Biochemist: The target is the copper binding protein CusF from Alphaproteobacteria: MKKILPAILLAIATAGASQPAFAHGATQPKHGGIVSMSGETLFELVNAPTGIQLFVVDDDEPVVATAMTAKLSLDAGGKTQNIMLKPAAGNRFDGPVLKLKPGAKLGVLVIDKTSQAHLGTTFIIK

The starting binder is this nanobody: QVQLVESGGGLVQAGGSLRLSCAASGSISSFILTGWYRQAPGKQRELVAAIFNVGVIIYADSVKGRFTLSRDNAKNTVYLQMNSLKPEDTAVYYCNVYRRSDYWGQGTQVTVSS

This is the structural model for those sequences.
């Protein structure tokens, strides 16, 4: 009697149990936006009907938006526009309604008011 | 390690012009942000002008229309053309590049006399 097949099937099933180690997908959007990583800083940009929202997580820690300044710079159709984002609840920064066409280039600069440390990334809209 | 070589600072009369240069040891297109900051005595360092790797440029309101940032990717060099200089532009100007952290040049003194 060859019982090797049942034991092999159980060993294969344990390979599925190792998927938690691969769930380091901190790059998945939490707010339905687009995500960009810069070093250990995760940026999520949401183009909501009420306006742009930016969420910032540094080294797996949500930033304190009120401790920061955040600026969005965009080039849409060859014209550069610089927008100061307003700190909102938690790690959110709020901006105006923007018409972001495919190919639009955005720069994000976030500066800690006390330390002057930079957090920054870029987006290219698809 | 990033090496930054700054040049072009000096003494100039009010209304005059200077051009600052910063050559980086690596490809400047690999940095998210490249530009210039300045620090006057007794003040915090402030952004003057910077360019994102995607070509978008940011200026401080105090220099907008007088200063022009440009980039030469082939030479890994960023330039700051400073026109219509005022005594309040007197500061140490620092080249900066950012990718995961900031790298700073040694600074170059700009002094604008009346």
């Amino acid at each position: 009697m060859k019982k090797i097949l049942p034991a092999i099937l159980l060993a294969i099933a344990t390979a599925g149990a190792s998927q938690p180690a691969f769930a380091h997908g901190a790059t998945q959007p939490k707010h339905g936006g687009i995500v960009s990583m810069s070093g250990e800083t995760l940026f999520e940009l949401v183009n909501a009907p009420t306006g742009i929202q930016l969420f910032v997580v540094d080294d797996d820690e949500p930033v304190v938006a009120t401790a920061m300044t955040a600026k969005l710079s965009l080039d849409a159709g060859g014209k550069t526009q610089n927008i100061m984002l307003k700190p909102a609840a938690g790690n959110r920064f709020d901006g105006p309604v923007l018409k972001l066409k495919p190919g639009a280039k955005l720069g994000v600069l976030v500066i800690d008011k006390t330390s002057q440390a930079h957090l920054g990334t870029t987006f290219i809209i698809k | 390690q990033v090496q930054l070589v700054e040049s072009g600072g000096g003494l100039v009369q009010a209304g005059g012009s200077l051009r600052l240069s910063c050559a980086a040891s690596g490809s400047i297109s690999s940095f998210i942000l490249t530009g210039w900051y300045r620090q006057a005595p007794g003040k915090q360092r402030e952004l003057v002008a910077a360019i994102f790797n995607v070509g978008v440029i940011i200026y401080a309101d105090s220099v907008k229309g007088r200063f022009t940032l440009s980039r030469d990717n082939a030479k890994n060099t960023v330039y700051l053309q400073m026109n219509s200089l005022k005594p309040e532009d007197t500061a140490v100007y620092y080249c900066n590049v950012y990718r995961r952290s900031d790298y700073w040049g040694q600074g170059t003194q700009v002094t604008v006399s009346s």

Structural biologist: The structures and effects we discuss are computed predictions, plausible but unverified by measurement.

Biochemist: The first trial pairs V54P with I57L in the binder's CDR2, numbering sequentially along each chain. V54 rests on target K105 and T122, while I57 grazes target T80 and N82. In what direction, if any, would the pair move binding?

Structural biologist: Sharply downward, by prediction, so the starting design remains the current lead. No reliable bound arrangement emerges. Proline may distort the loop by restricting its backbone, but I can't separate the two mutations.

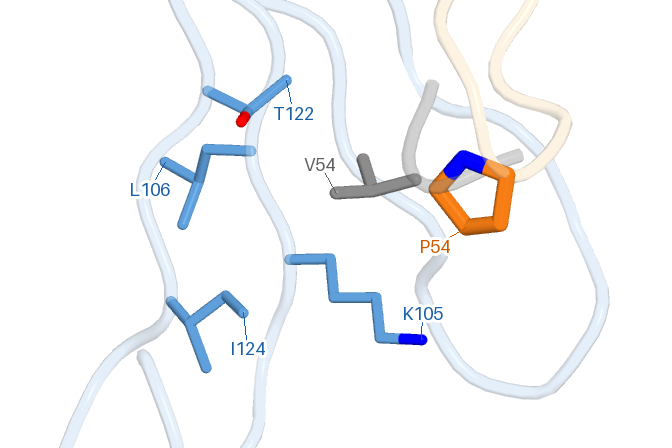
V54P beside target K105, L106, T122 and I124, with the old side chain gray, the new one orange and target residues blue. These views use one predicted model apiece and draw its polar contacts as dashes; the description keeps to bonds found in a majority of the models.

Biochemist: In CDR3, binder Y98 lies against target H118, L119 and G120, hydrogen bonding to the G120 backbone. Could you help me understand how Y98L affects recognition?

Structural biologist: Predicted recognition improves, and Y98L is carried forward. Leucine keeps target H118 and G120 but gives up L119 and the hydrogen bond, while binder R100 leaves target G39. Those losses don't explain the gain; perhaps a smaller hydrophobic side chain seats more easily here.

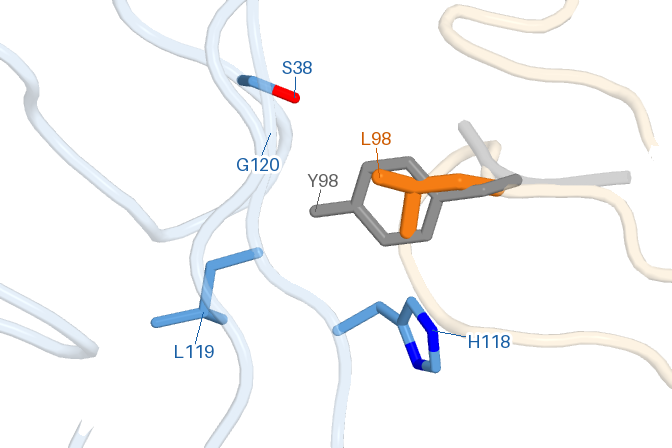
Y98L with target S38, H118, L119 and G120.

Biochemist: Back to binder V54, on target K105 and T122. Good or bad for binding: V54I?

Structural biologist: Neither, in the prediction, so valine stays. Isoleucine keeps those contacts and reaches target L106, while binder V56 loses target L74. Both side chains are hydrophobic and branched at the beta carbon, which probably makes them interchangeable.

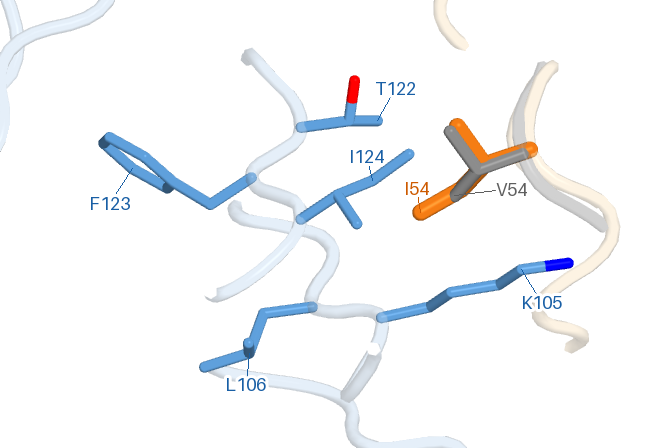
V54I with target K105, L106, T122 and I124.

Biochemist: Binder V56 sits against target S73, L74 and K105. Assume V56T is introduced. Is binding predicted to drop?

Structural biologist: No, it's predicted to stay level, and the current lead stands. Threonine hydrogen bonds to target S73, keeps K105 and trades L74 for D75. Binder F52 and I58 also reach target S73. Threonine has valine's shape, and its new bond may only repay the cost of taking its hydroxyl out of water.

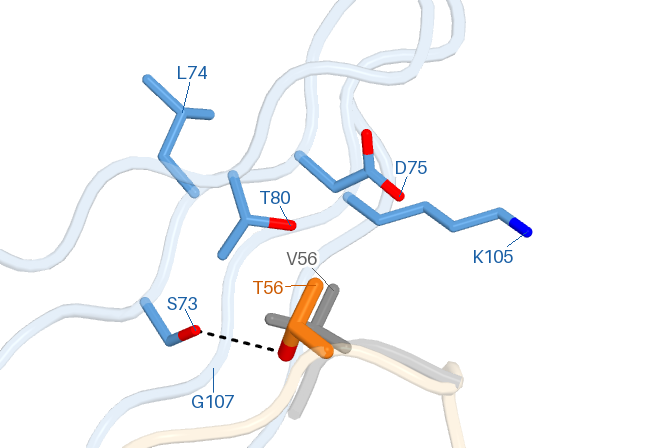
V56T with target S73, L74, D75 and K105.

Biochemist: Binder I32, in CDR1, covers target G120 and T121, and binder V56 meets target S73, L74 and K105. What's your best estimate: does I32P with V56A strengthen, weaken or preserve binding?

Structural biologist: Weakens it greatly, by this prediction, so neither is kept. The binder can't be placed with confidence. Proline could bend CDR1, and alanine could leave a gap where valine fits; either might be responsible.

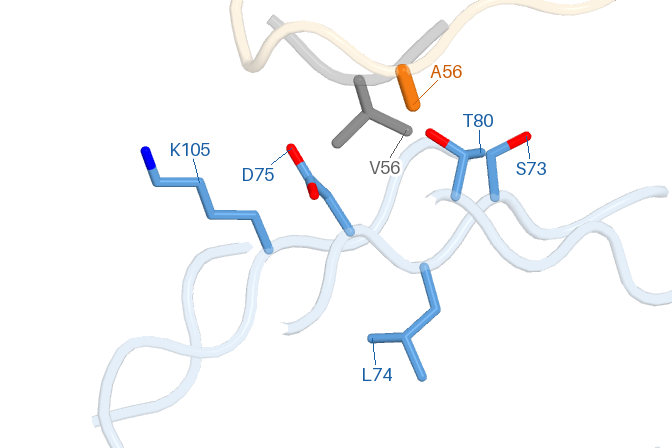
V56A with target S73, L74, D75 and K105.

Biochemist: Binder D102, in CDR3, leans on target H118 and hydrogen bonds to its side chain and backbone. Does D102V make this a weaker binder?

Structural biologist: No, predicted binding is essentially unchanged, and aspartate stays. Valine still touches target H118 without the hydrogen bonds, suggesting that they add little or that nonpolar contact compensates.

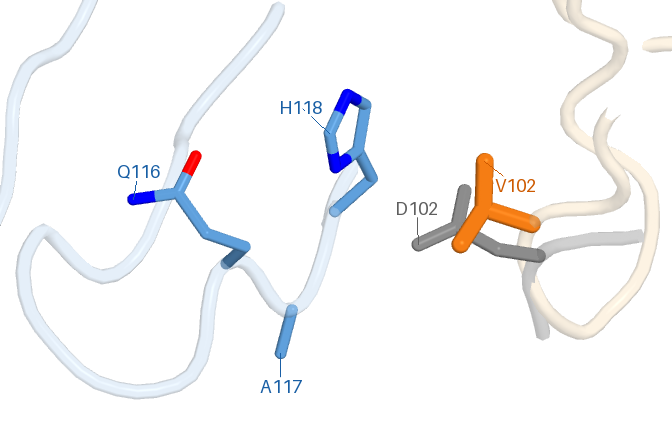
D102V with target Q116, A117 and H118.

Biochemist: The next trial combines V56Q and I58Y. Binder V56 contacts target S73, L74 and K105, and binder I58 contacts target K71. Which way, if any, would binding move?

Structural biologist: Far downward, as modelled, and the pair is dropped. There is no dependable complex to inspect. Both replacements are larger and more polar, so either might keep CDR2 from lying close to the target's strands.

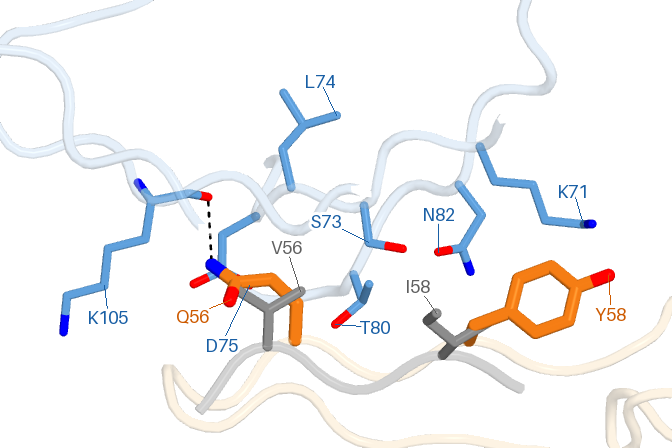
V56Q and I58Y with target K71, S73, L74, N82 and K105.

Biochemist: Binder N53 hydrogen bonds to target T122, and its neighbour V54 rests on target K105 and T122. I wonder what N53T with V54Y does to recognition.

Structural biologist: Predicted recognition suffers badly, so the current lead holds. Threonine makes no lasting target contact, while tyrosine still meets target K105 and T122. The lost hydrogen bond, the bulky ring or both could be the cause.

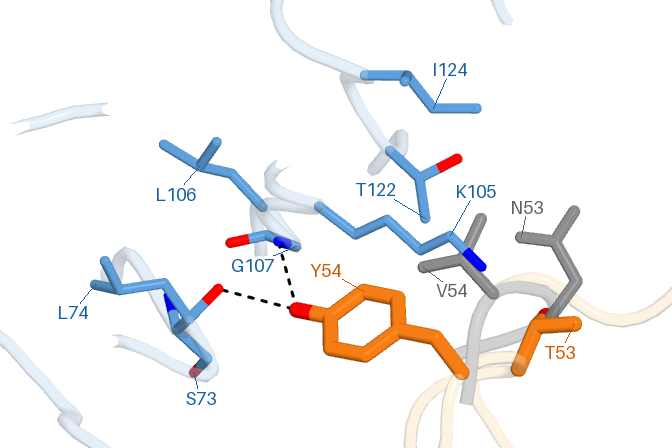
N53T and V54Y with target K105, L106, T122 and I124.

Biochemist: Binder N53 has that bond to target T122, and binder R99, in CDR3, just brushes target S38. Good or bad for binding: N53D with R99K?

Structural biologist: Neither good nor bad, by prediction, and neither is adopted. Aspartate keeps the bond to target T122, and lysine brushes target S38 as arginine does. The pair preserves a hydrogen bond acceptor and a positive charge, which may be why little changes.

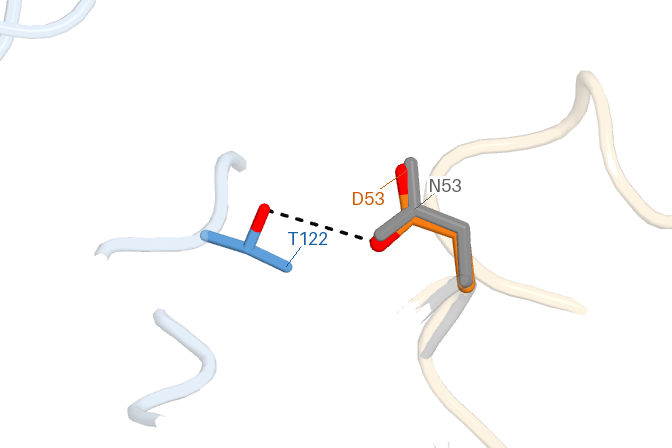
N53D with target T122.

Biochemist: Binder F52 lies over target G107, V108 and T122, and binder I57 makes a backbone hydrogen bond to target T80. Suppose F52M and I57N are introduced. Is binding predicted to drop?

Structural biologist: Yes, it's predicted to drop steeply, so both are discarded. The new contacts are too uncertain to describe. Target G107 has no side chain and may offer a flat surface that suits a ring better than flexible methionine, though I57N could also contribute.

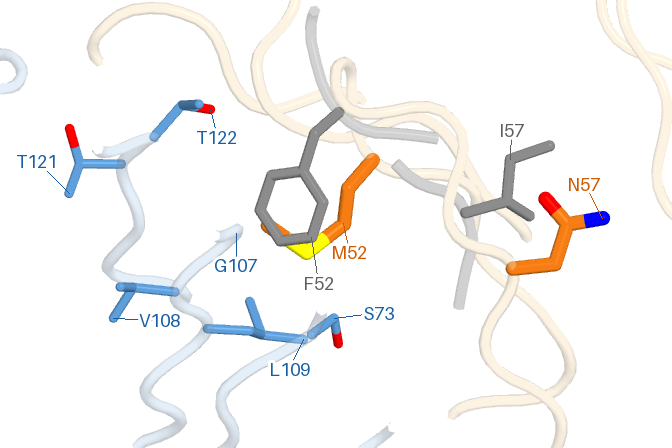
F52M and I57N with target S73, G107, V108 and T122.

Biochemist: From those same contacts, would you estimate that F52L with I57R strengthens, weakens or preserves binding?

Structural biologist: Weakens it severely, by this prediction, leaving the current lead in place. Again no trustworthy arrangement appears. Leucine is hydrophobic but lacks the flat ring, and arginine adds length and charge. Either could disturb the fit.

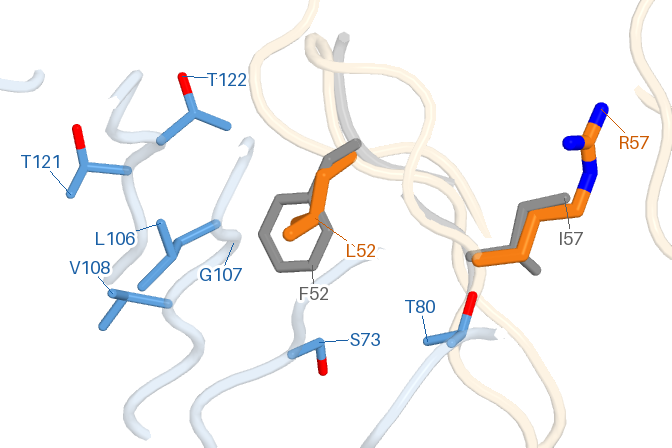
F52L and I57R laid onto the earlier design's pose, with target T80, G107, V108 and T122.

Biochemist: Binder V54 touches target K105 and T122, while binder R100 has no persistent partner on the target. Does V54G with R100G make a weaker binder?

Structural biologist: Yes, much weaker in the prediction, so neither stays. Binder G54 only skims target K105 and T122, binder G100 grazes target G39, and binder F52 loses target T122. Removing valine's side chain probably costs packing, and either glycine could loosen its loop.

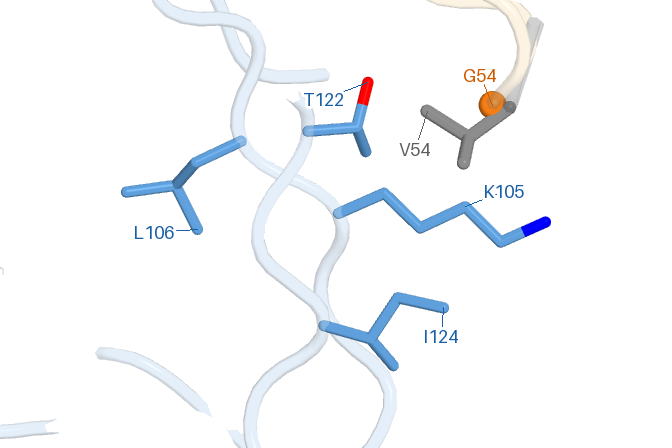
V54G with target K105, L106, T122 and I124.

Biochemist: Binder T34, in CDR1, makes no consistent target contact, and binder I58 meets target K71. In what direction, if any, would T34L with I58L move binding?

Structural biologist: Upward, as computed, and both join Y98L in the current lead. Binder L58 keeps target K71 and adds N82, while binder L34 still has no regular contact. Leucine's different branching may fit better at 58, but L34 could help indirectly by shaping the binder.

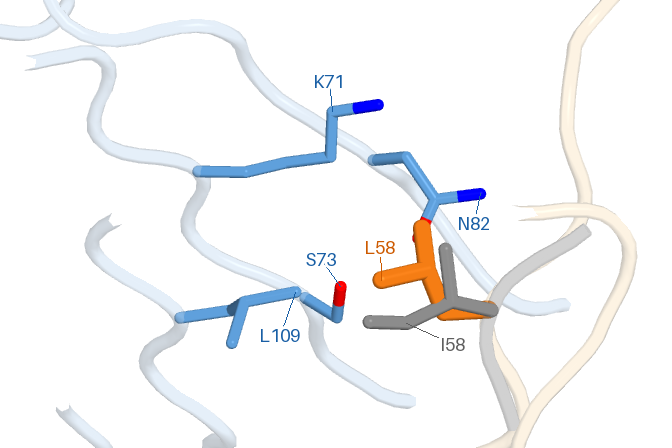
I58L with target K71, S73, N82 and L109.

Biochemist: Binder V54 now nestles against target K105, T122 and I124. Could you help me understand the effect of V54Q on recognition?

Structural biologist: Predicted recognition suffers, so valine remains. Glutamine touches target T122 and I124 and makes a backbone hydrogen bond to K105. Binder residues 56 to 58 gain contacts around target S73 and D75, but binder I32 loses target T121, and binder F52 and N53 lose target T122. The longer, polar side chain seems to shift the binder off that strand.

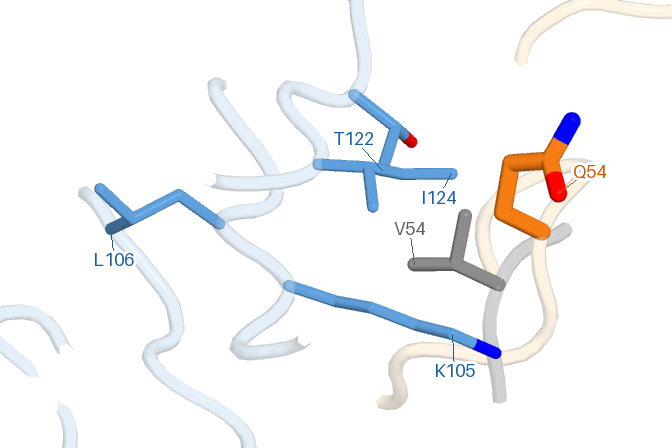
V54Q with target K105, L106, T122 and I124.

Biochemist: In the current lead, binder Y59 lightly touches target N82, and binder R100 rests on target G39 again. Good or bad for binding: Y59N with R100S?

Structural biologist: Good, by prediction, and both are carried forward. Binder N59 makes a backbone hydrogen bond to target N82, while binder S100 hardly reaches target G39. Target S73 gains contact with binder F52 and a backbone hydrogen bond with binder I57, and binder V56 reaches target D75. Binder N53 loses target T122, and binder L58 loses target K71. CDR2 may settle better along the strands, though neither mutation can be credited alone.

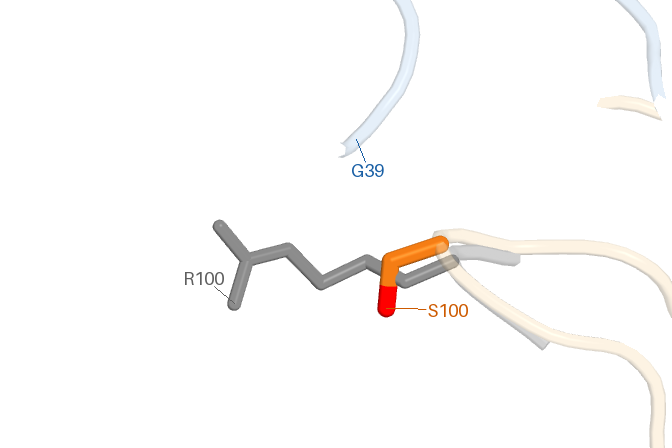
R100S with target G39.

Biochemist: Given that backbone bond between binder N59 and target N82, assume N59S is introduced. Is binding predicted to drop?

Structural biologist: No, it's predicted to stay level, and asparagine is retained. Serine only grazes target N82, so that bond appears dispensable.

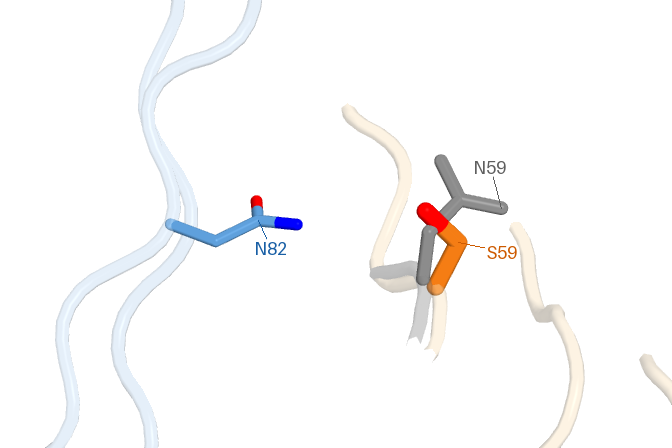
N59S with target N82.

Biochemist: Binder L58 now sits among target S73, N82 and L109. By your best estimate, does L58Y strengthen, weaken or preserve binding?

Structural biologist: Weakens it, by this prediction, so leucine stays. Tyrosine keeps target N82 but exchanges S73 and L109 for K71. Binder F52 and I57 lose target S73, and binder V56 loses target D75, although hydrogen bonds return from binder N53 to target T122 and from binder I57 to target T80. The ring is probably too bulky for the fit that leucine allows.

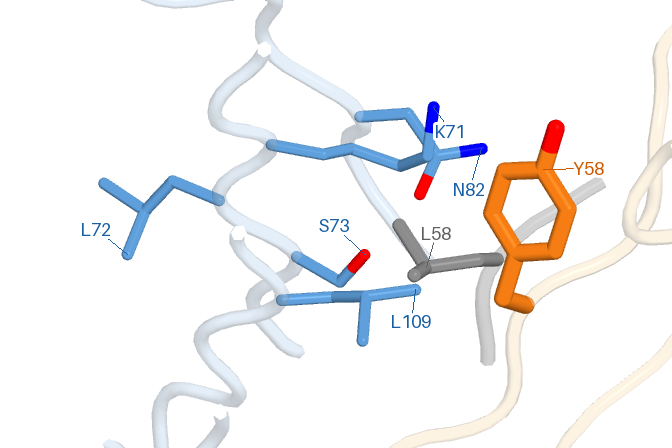
L58Y with target K71, S73, N82 and L109.

Biochemist: Binder V54 contacts target K105, T122 and I124, and binder V56 contacts target S73, L74, D75 and K105. Does V54I with V56T make a weaker binder?

Structural biologist: No, modelled binding is about the same, and the current lead stands. Isoleucine adds target L106, while threonine gives up target L74. As with each mutation alone, keeping a compact, beta-branched shape seems sufficient.

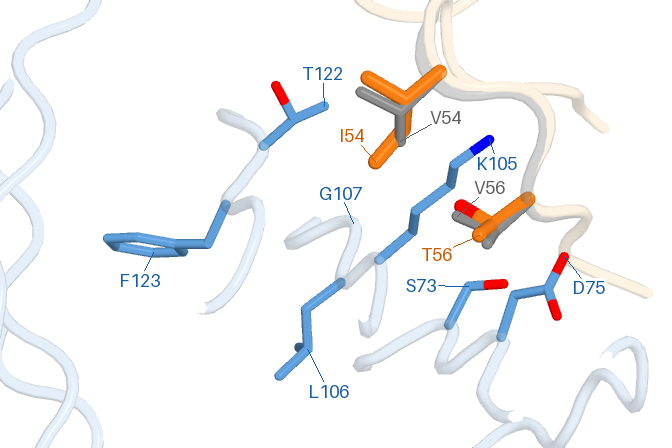
V54I and V56T with target S73, D75, K105, L106 and T122.

Biochemist: Which design comes out best overall?

Structural biologist: The one carrying T34L, I58L, Y59N, Y98L and R100S. It is predicted to bind far better than the start, with a confidently modelled interface: QVQLVESGGGLVQAGGSLRLSCAASGSISSFILLGWYRQAPGKQRELVAAIFNVGVILNADSVKGRFTLSRDNAKNTVYLQMNSLKPEDTAVYYCNVLRSSDYWGQGTQVTVSS

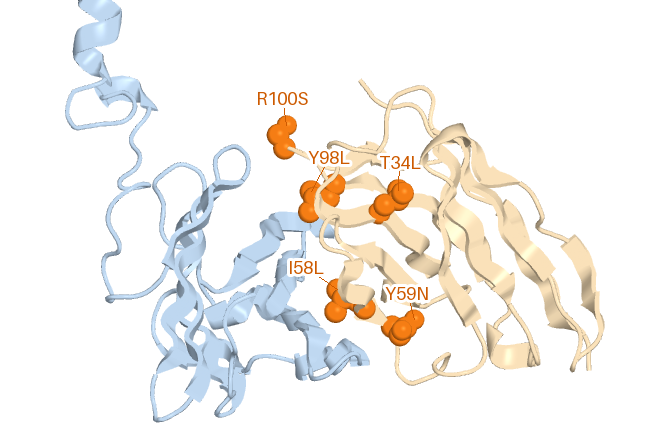
The whole final complex, with the target pale blue, the binder pale orange and side chains that differ from the start as orange spheres.

Biochemist: So what does this target want from a binder?

Structural biologist: The predictions favor a CDR2 lying closely along the target's strands. That means binder F52 over target G107 and V108, valine or isoleucine at binder 54 against target K105, T122 and I124, and valine or threonine at binder 56 beside target S73. Leucine suits binder 58, with backbone hydrogen bonds from its neighbours to target S73 and N82.

Elsewhere, binder I32 covers target G120 and T121, and binder L33 meets target L109. Binder Y37, L98, D102 and W104 surround target H118, where leucine is favored over tyrosine at 98 and valine is tolerated at 102.

The predictions argue against glutamine at binder 54 and tyrosine at 58. With less certainty, because these mutations come in pairs, they also disfavor replacing F52 or I57, proline at 32, threonine at 53, proline, glycine or tyrosine at 54, and alanine or glutamine at 56. Overall, they favor side chains that fit snugly over those that merely add a hydrogen bond.